# Side-chain chemistry of a minibinder against a hemerythrin domain-containing protein

A helical surface that mixes carboxylates with phenylalanine rings poses a chemical problem: a binder must cover the nonpolar groups without leaving the neighboring charges stripped of water and unpaired. The target here, a hemerythrin domain-containing protein from Rhizobiaceae, presents such a surface. All structures and effects described come from computational prediction of the interface, not from measurement.

Target sequence: MAQKGNLSGRPEQETITPLSRAEKDFPKLDWLRRAHTEQLALCRELEEIADSLPSNVNRQKCIYAAKALGPVIRGAHHYEETVLFPWIEHRTGQRARSETLERLRFEHFEDECFAEELTDALLKVGSGNPVNMEAVGYMLRGFFEATRRHIAFESDCLLEELENEQTH

Starting minibinder, 75 residues: SSNSTAEEAKELVKAYVVELKARRPKNNEEIAEAVLEKFGEVGPYVVRAAVRMYLRLAELSLEDRVRVLRIVDSR

Modelled complex:
Amino acid sequence: MAQKGNLSGRPEQETITPLSRAEKDFPKLDWLRRAHTEQLALCRELEEIADSLPSNVNRQKCIYAAKALGPVIRGAHHYEETVLFPWIEHRTGQRARSETLERLRFEHFEDECFAEELTDALLKVGSGNPVNMEAVGYMLRGFFEATRRHIAFESDCLLEELENEQTH
Amino acid sequence: SSNSTAEEAKELVKAYVVELKARRPKNNEEIAEAVLEKFGEVGPYVVRAAVRMYLRLAELSLEDRVRVLRIVDSR
Repeated sequence: MAQKGNLSGRPEQETITPLSRAEKDFPKLDWLRRAHTEQLALCRELEEIADSLPSNVNRQKCIYAAKALGPVIRGAHHYEETVLFPWIEHRTGQRARSETLERLRFEHFEDECFAEELTDALLKVGSGNPVNMEAVGYMLRGFFEATRRHIAFESDCLLEELENEQTH
Repeated sequence: SSNSTAEEAKELVKAYVVELKARRPKNNEEIAEAVLEKFGEVGPYVVRAAVRMYLRLAELSLEDRVRVLRIVDSR
């Protein structure tokens, strides 16, 4: 079950700050695995919501998922784009993987937009506002399937380089 | 800060969706075609991001959002 403590009150608007030294020194493989685990847990919750539509929906679960989408997705993408991808580019000595990293950045952009759209839909369900449940289900499945594909692709592309950091 | 092609695309998308809304496209096909014409060469993720951003900005129904995305995905 995702935790939403203090995260709702964080000062994101003024504190898009560089990662601290401790955050930059944290083992990148461990961070990525933790982020992927969190995203996959969210995908399971979204799939349960989709399976519950239209008649058995848990509105509180929809509200929890809606509040988690942004922080979980943007938090992972922020670390990847500000720590992980630059580290990979530096280690290769050139932009040897630039096409792959650019694809991942484009996937991040679309998935963040998708997460915002899905958040709005889930808040309508959670508040009891009228909404087309078939459309909500289609959006839910599109999102968690895209997220699972993104995580699989990212793992396939990046794990070997990250494992080398861990073993050396 | 990183100055990637994806960052440039994000800024172009933001500007374009405002322009597209002002043109008042008449139906879902016009929305999809306009976005594909503008961003199709960049790639499918930017196309879908632009559609999603437009759909939120224009406050289209969830049904219309699904339909527009199906059109762009079919191409």

Each mutant is made from and compared with the reference, the best design up to that point.

## R56H

Binder R56, in helix 3, lies against target E116 and forms salt bridges with E116 and D120. Replacing it with histidine is computed to be strongly unfavorable. H56 hydrogen bonds to D120, but the salt bridges disappear, probably because histidine is shorter and mostly neutral. The starting design remains the reference.

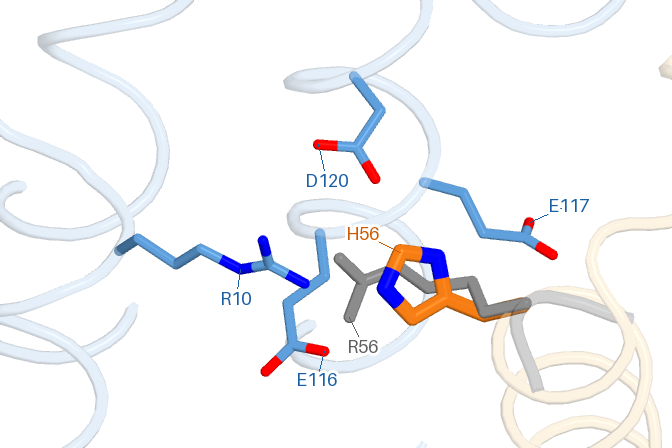
R56H near target R10, E116, E117 and D120, with the old side chain in gray, the new one in orange and target residues in blue. These views use one predicted model apiece and draw its polar contacts as dashes; the description keeps to bonds found in a majority of the models.

## R65L

In binder helix 4, leucine replaces R65, which pairs with target E117. The mutant is much less likely to bind, by the model. L65 touches target M139 instead, and binder R56 and L62 lose some packing. The new nonpolar contact apparently cannot make up for the salt bridge, and R65 stays.

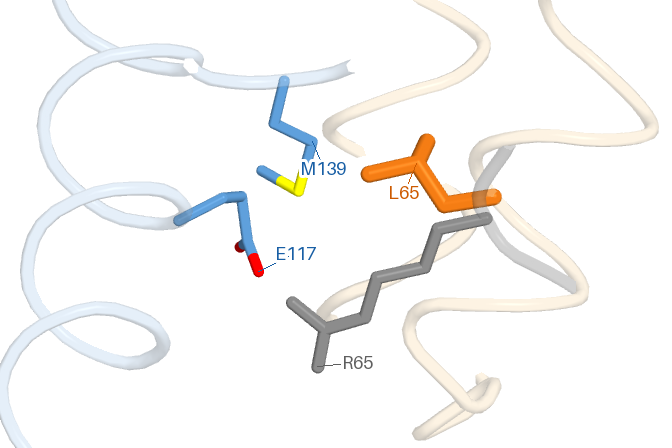
R65L with target E117 and M139.

## V66I

Binder V66, also in helix 4, rests on target A135 and Y138. Extending it to isoleucine is expected to enhance affinity. I66 keeps the same partners while binder L62 gains contact with A135, suggesting that the extra carbon improves the fit to this nonpolar patch. This mutant becomes the reference.

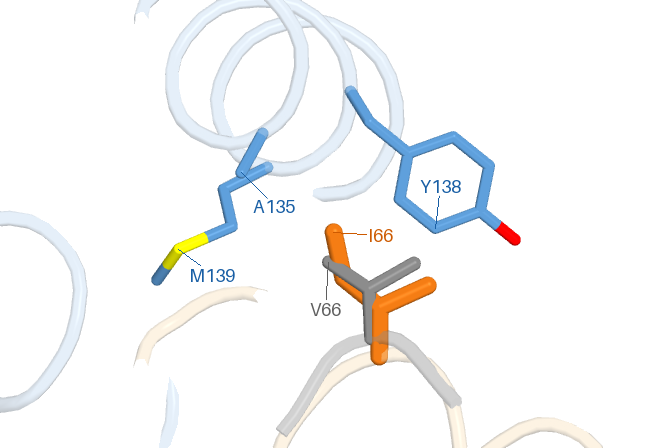
V66I beside target A135, Y138 and M139.

## K10I/R56S

Isoleucine replaces binder K10, which lies on target F109 from helix 1, and serine replaces R56, the partner of target E116 and D120. Together they are computed to be highly unfavorable and are not kept. The mutant cannot be placed reliably on the target, so its contacts are unknown. Lost positive charge is a plausible cause, but the mutations' effects cannot be separated.

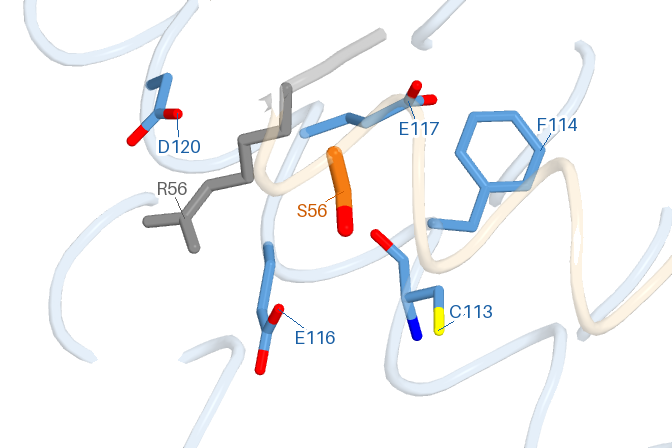
R56S, overlaid on the reference pose, with target C113, F114, E116, E117 and D120.

## R56E

Glutamate at binder position 56 reverses the charge facing target E116 and D120. A large reduction in affinity is expected. No dependable binding geometry emerges, though repulsion between carboxylates, on top of the lost ion pairs, is a reasonable inference. Arginine is retained.

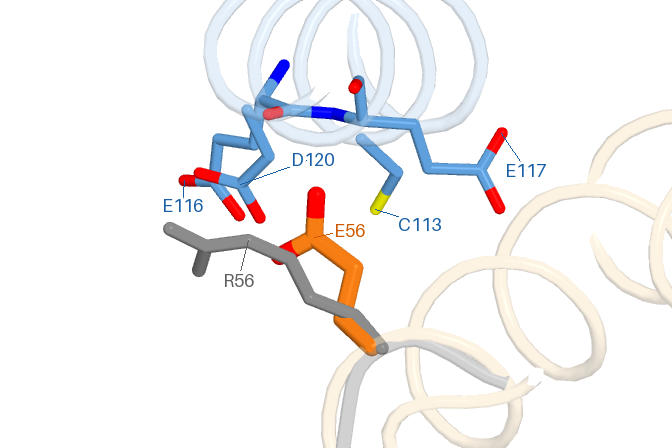
R56E, overlaid on the reference pose, with target C113, E116, E117 and D120.

## A6W

Binder A6, in helix 1, sits against target R105 and F106 and makes a backbone hydrogen bond to E102. With tryptophan here, binding is far less likely, by the model. W6 additionally reaches target F109 but lacks the hydrogen bond. The indole may be too bulky for the helix to seat properly, and the reference keeps alanine.

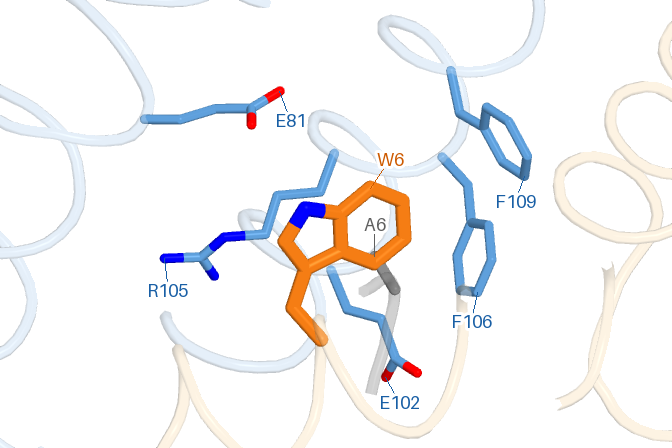
A6W among target E81, E102, R105, F106 and F109.

## K10Y

Tyrosine takes the place of binder K10, which contacts target F109. The mutation is computed to be very unfavorable and is dropped. The modelled complex is too uncertain to explain why. Lysine's flexibility or its charge may suit this acidic surface better than a rigid, neutral ring.

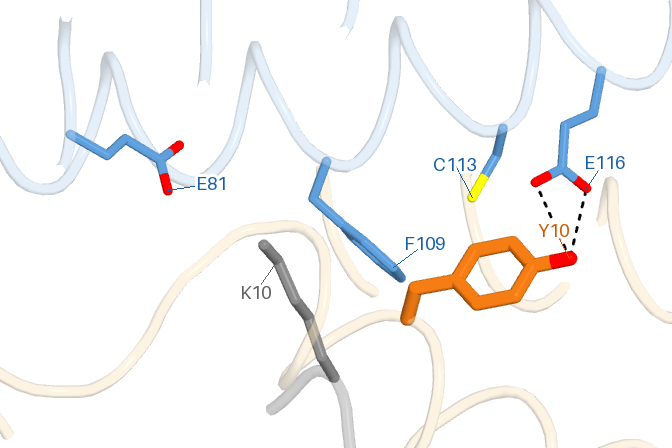
K10Y with target E81, F109, C113 and E116.

## S4V

Binder S4, in the loop before helix 1, only grazes target E102 and R105. Valine at this position makes binding more likely, by the model. V4 has just marginal contact with target F106, so the contacts do not explain the gain. S4V joins V66I in the reference.

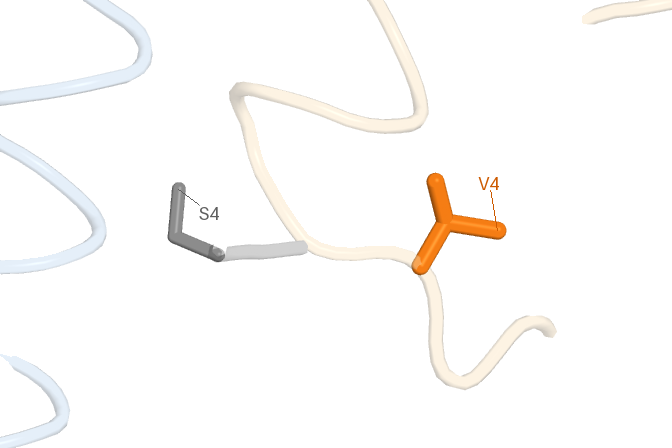
S4V, with the previous binder overlaid on the new pose and no target residue near enough to draw.

## R52Y

From helix 3, binder R52 forms salt bridges with target E110 and E117 and lies across C113, F114 and E117. Substituting tyrosine is expected to reduce affinity sharply. Y52 preserves that packing but cannot form the salt bridges. Although binder R56 now also pairs with E117, the charge at position 52 seems hard to replace, and R52 stays.

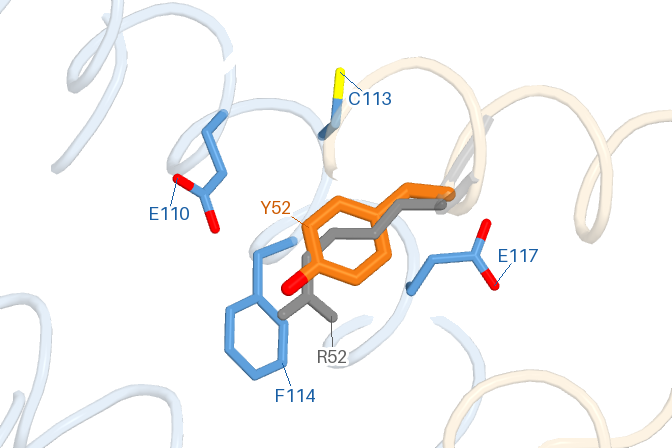
R52Y against target E110, C113, F114 and E117.

## Y45H/A49W

Both mutations fall in binder helix 3. Y45 hydrogen bonds to target R103 and E107 and leans on F106 and E107, while A49 meets target F109 and E110. Introducing histidine and tryptophan, respectively, is computed to be strongly unfavorable.

Each new residue keeps its packing partners, but the hydrogen bonds vanish, as do the contacts of binder V13, V42 and L62 with target F109, F106 and V131, respectively. Tryptophan may wedge the surfaces apart, although this mutant isolates neither mutation. Neither is carried forward.

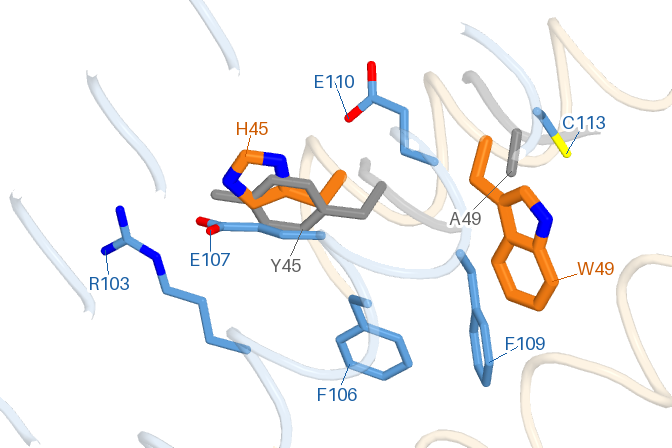
Y45H/A49W with target R103, F106, E107, F109, E110 and C113.

## Y45D

Aspartate now replaces binder Y45, removing the ring that meets target F106 and the hydrogen bonds to R103 and E107. Affinity is expected to stay about the same, and the reference is unchanged. D45 still contacts F106 and E107, despite sitting near the like charges of target E107 and E110. This tolerance suggests that the hydrogen bonds are dispensable, and points indirectly to A49W as the liability in the preceding mutant.

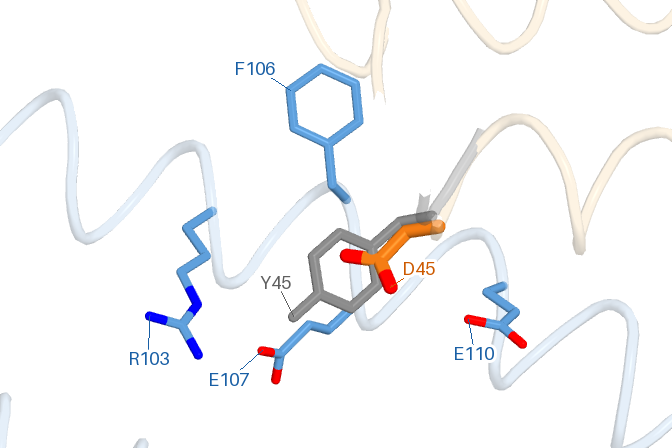
Y45D near target R103, F106, E107 and E110.

## L55A/I66M

Binder L55, in helix 3, scarcely reaches target E117 and is shortened to alanine, while I66, on target A135 and Y138, becomes methionine. The combination is computed to be favorable. A55 remains peripheral, M66 keeps the same partners, and binder L62 loses contact with target V131. Flexible methionine might fit the patch better, but the contacts offer no clear explanation, and either mutation could be responsible. Both enter the reference.

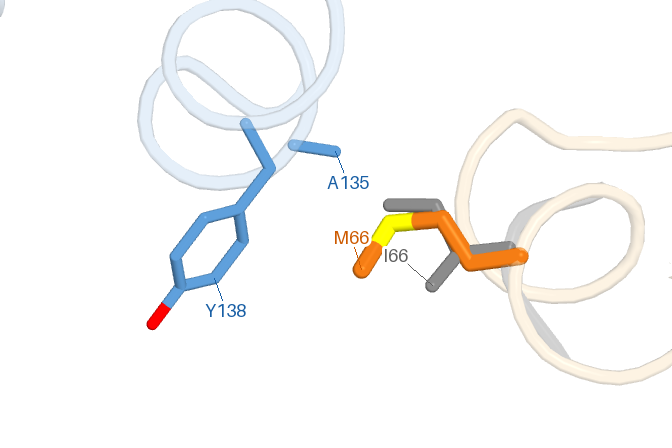
I66M beside target A135 and Y138.

## A6Y/R56N

Tyrosine replaces binder A6, next to target E102, R105 and F106, and asparagine replaces R56, which engages target E116, E117 and D120. By the model, this mutant is far less likely to bind. Y6 extends to target E81 and F109, while N56 hardly meets the target and forms no salt bridge. Added bulk and lost charge may both contribute, in line with the earlier single mutants. The reference stands.

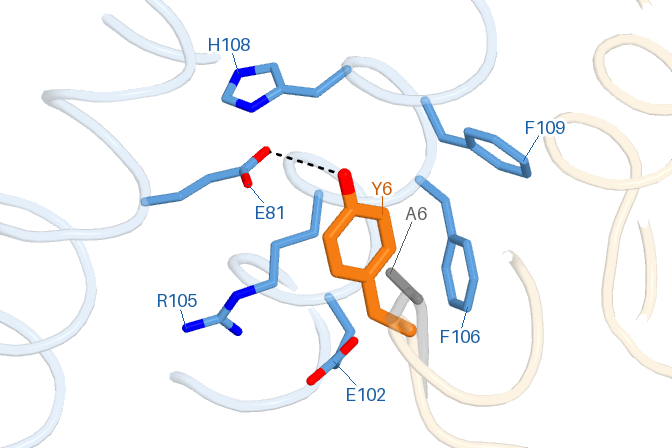
A6Y among target E81, E102, R105, F106, H108 and F109.

## V13W/R52F

Binder V13, which touches target F109 from helix 1, becomes tryptophan, and R52, the partner of target E110 and E117, becomes phenylalanine. These mutations are expected to reduce affinity greatly and are not retained. The prediction yields no trustworthy arrangement of the complex. Losing the charge at position 52 could suffice, as R52Y suggests, but the part played by W13 is unknown.

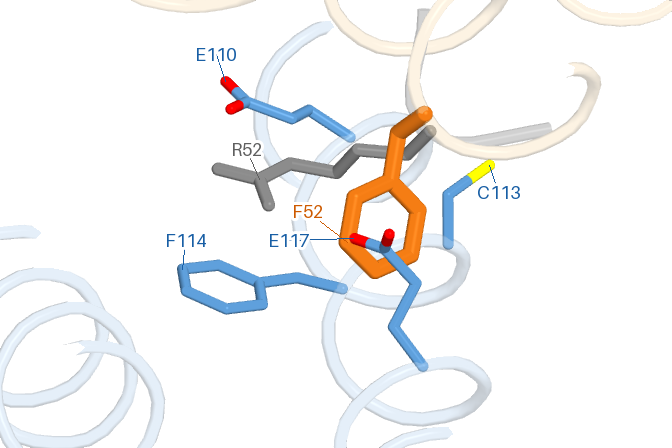
R52F, overlaid on the reference pose, with target E110, C113, F114 and E117.

## A6P

Proline replaces binder A6, which contacts target R105 and F106 and hydrogen bonds through its backbone to E102. The mutation is computed to be roughly neutral, so alanine stays. P6 nestles against E102, R105 and F106 without the hydrogen bond. Size therefore seems a better explanation for the A6W result than the loss of that bond.

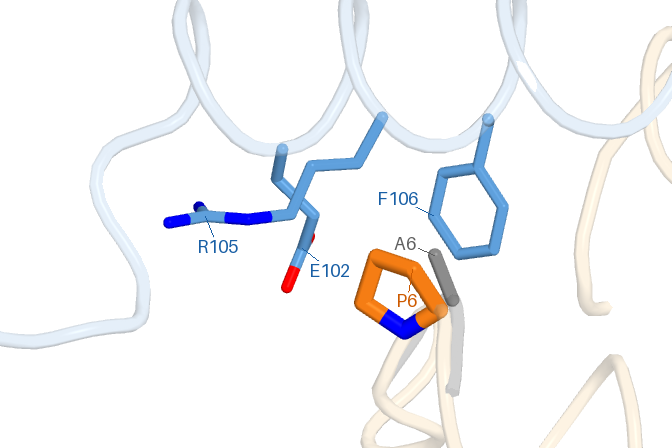
A6P with target E102, R105 and F106.

## S4V/L55A/V66M and the preferences of the site

The best design differs from the start by S4V/L55A/V66M and is much more likely to bind, by the model, with a confidently predicted interface.

Final sequence: SSNVTAEEAKELVKAYVVELKARRPKNNEEIAEAVLEKFGEVGPYVVRAAVRMYARLAELSLEDRMRVLRIVDSR

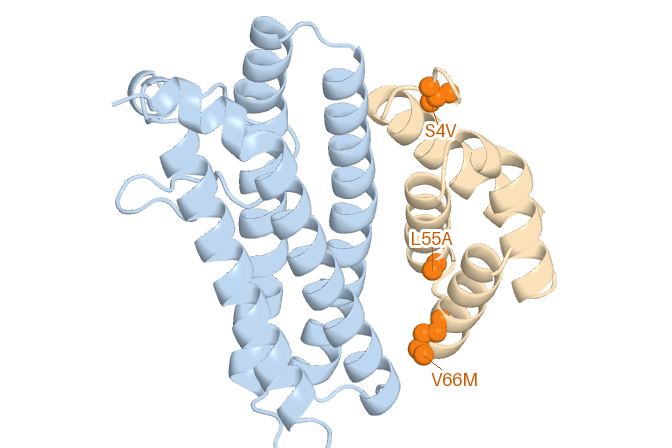
The final complex, with the target in pale blue, the binder in pale orange and side chains that differ from the start as orange spheres.

The predictions favor long, positively charged side chains facing the target's acidic stripe: binder R52 at E110 and E117, R56 at E116 and D120, and R65 at E117. Binder R48 also pairs with target E110 but is untested. Alongside these charges, the modelled interface covers target F106 and F109 with binder A6, K10, V13, V42, Y45, V46, A49 and M53. Position 6 suits a compact residue such as alanine or proline, position 10 fares best with lysine among the residues tried, and position 45 accepts aspartate as well as tyrosine.

At the target's A135 and Y138 patch, the predictions prefer a nonpolar residue larger than valine at binder position 66, either isoleucine or, together with A55, methionine. Valine is favored at binder position 4, for unclear reasons. Above all, the predictions argue against giving up the arginine salt bridges, even for new packing, and against crowding large aromatic side chains onto the target's phenylalanines.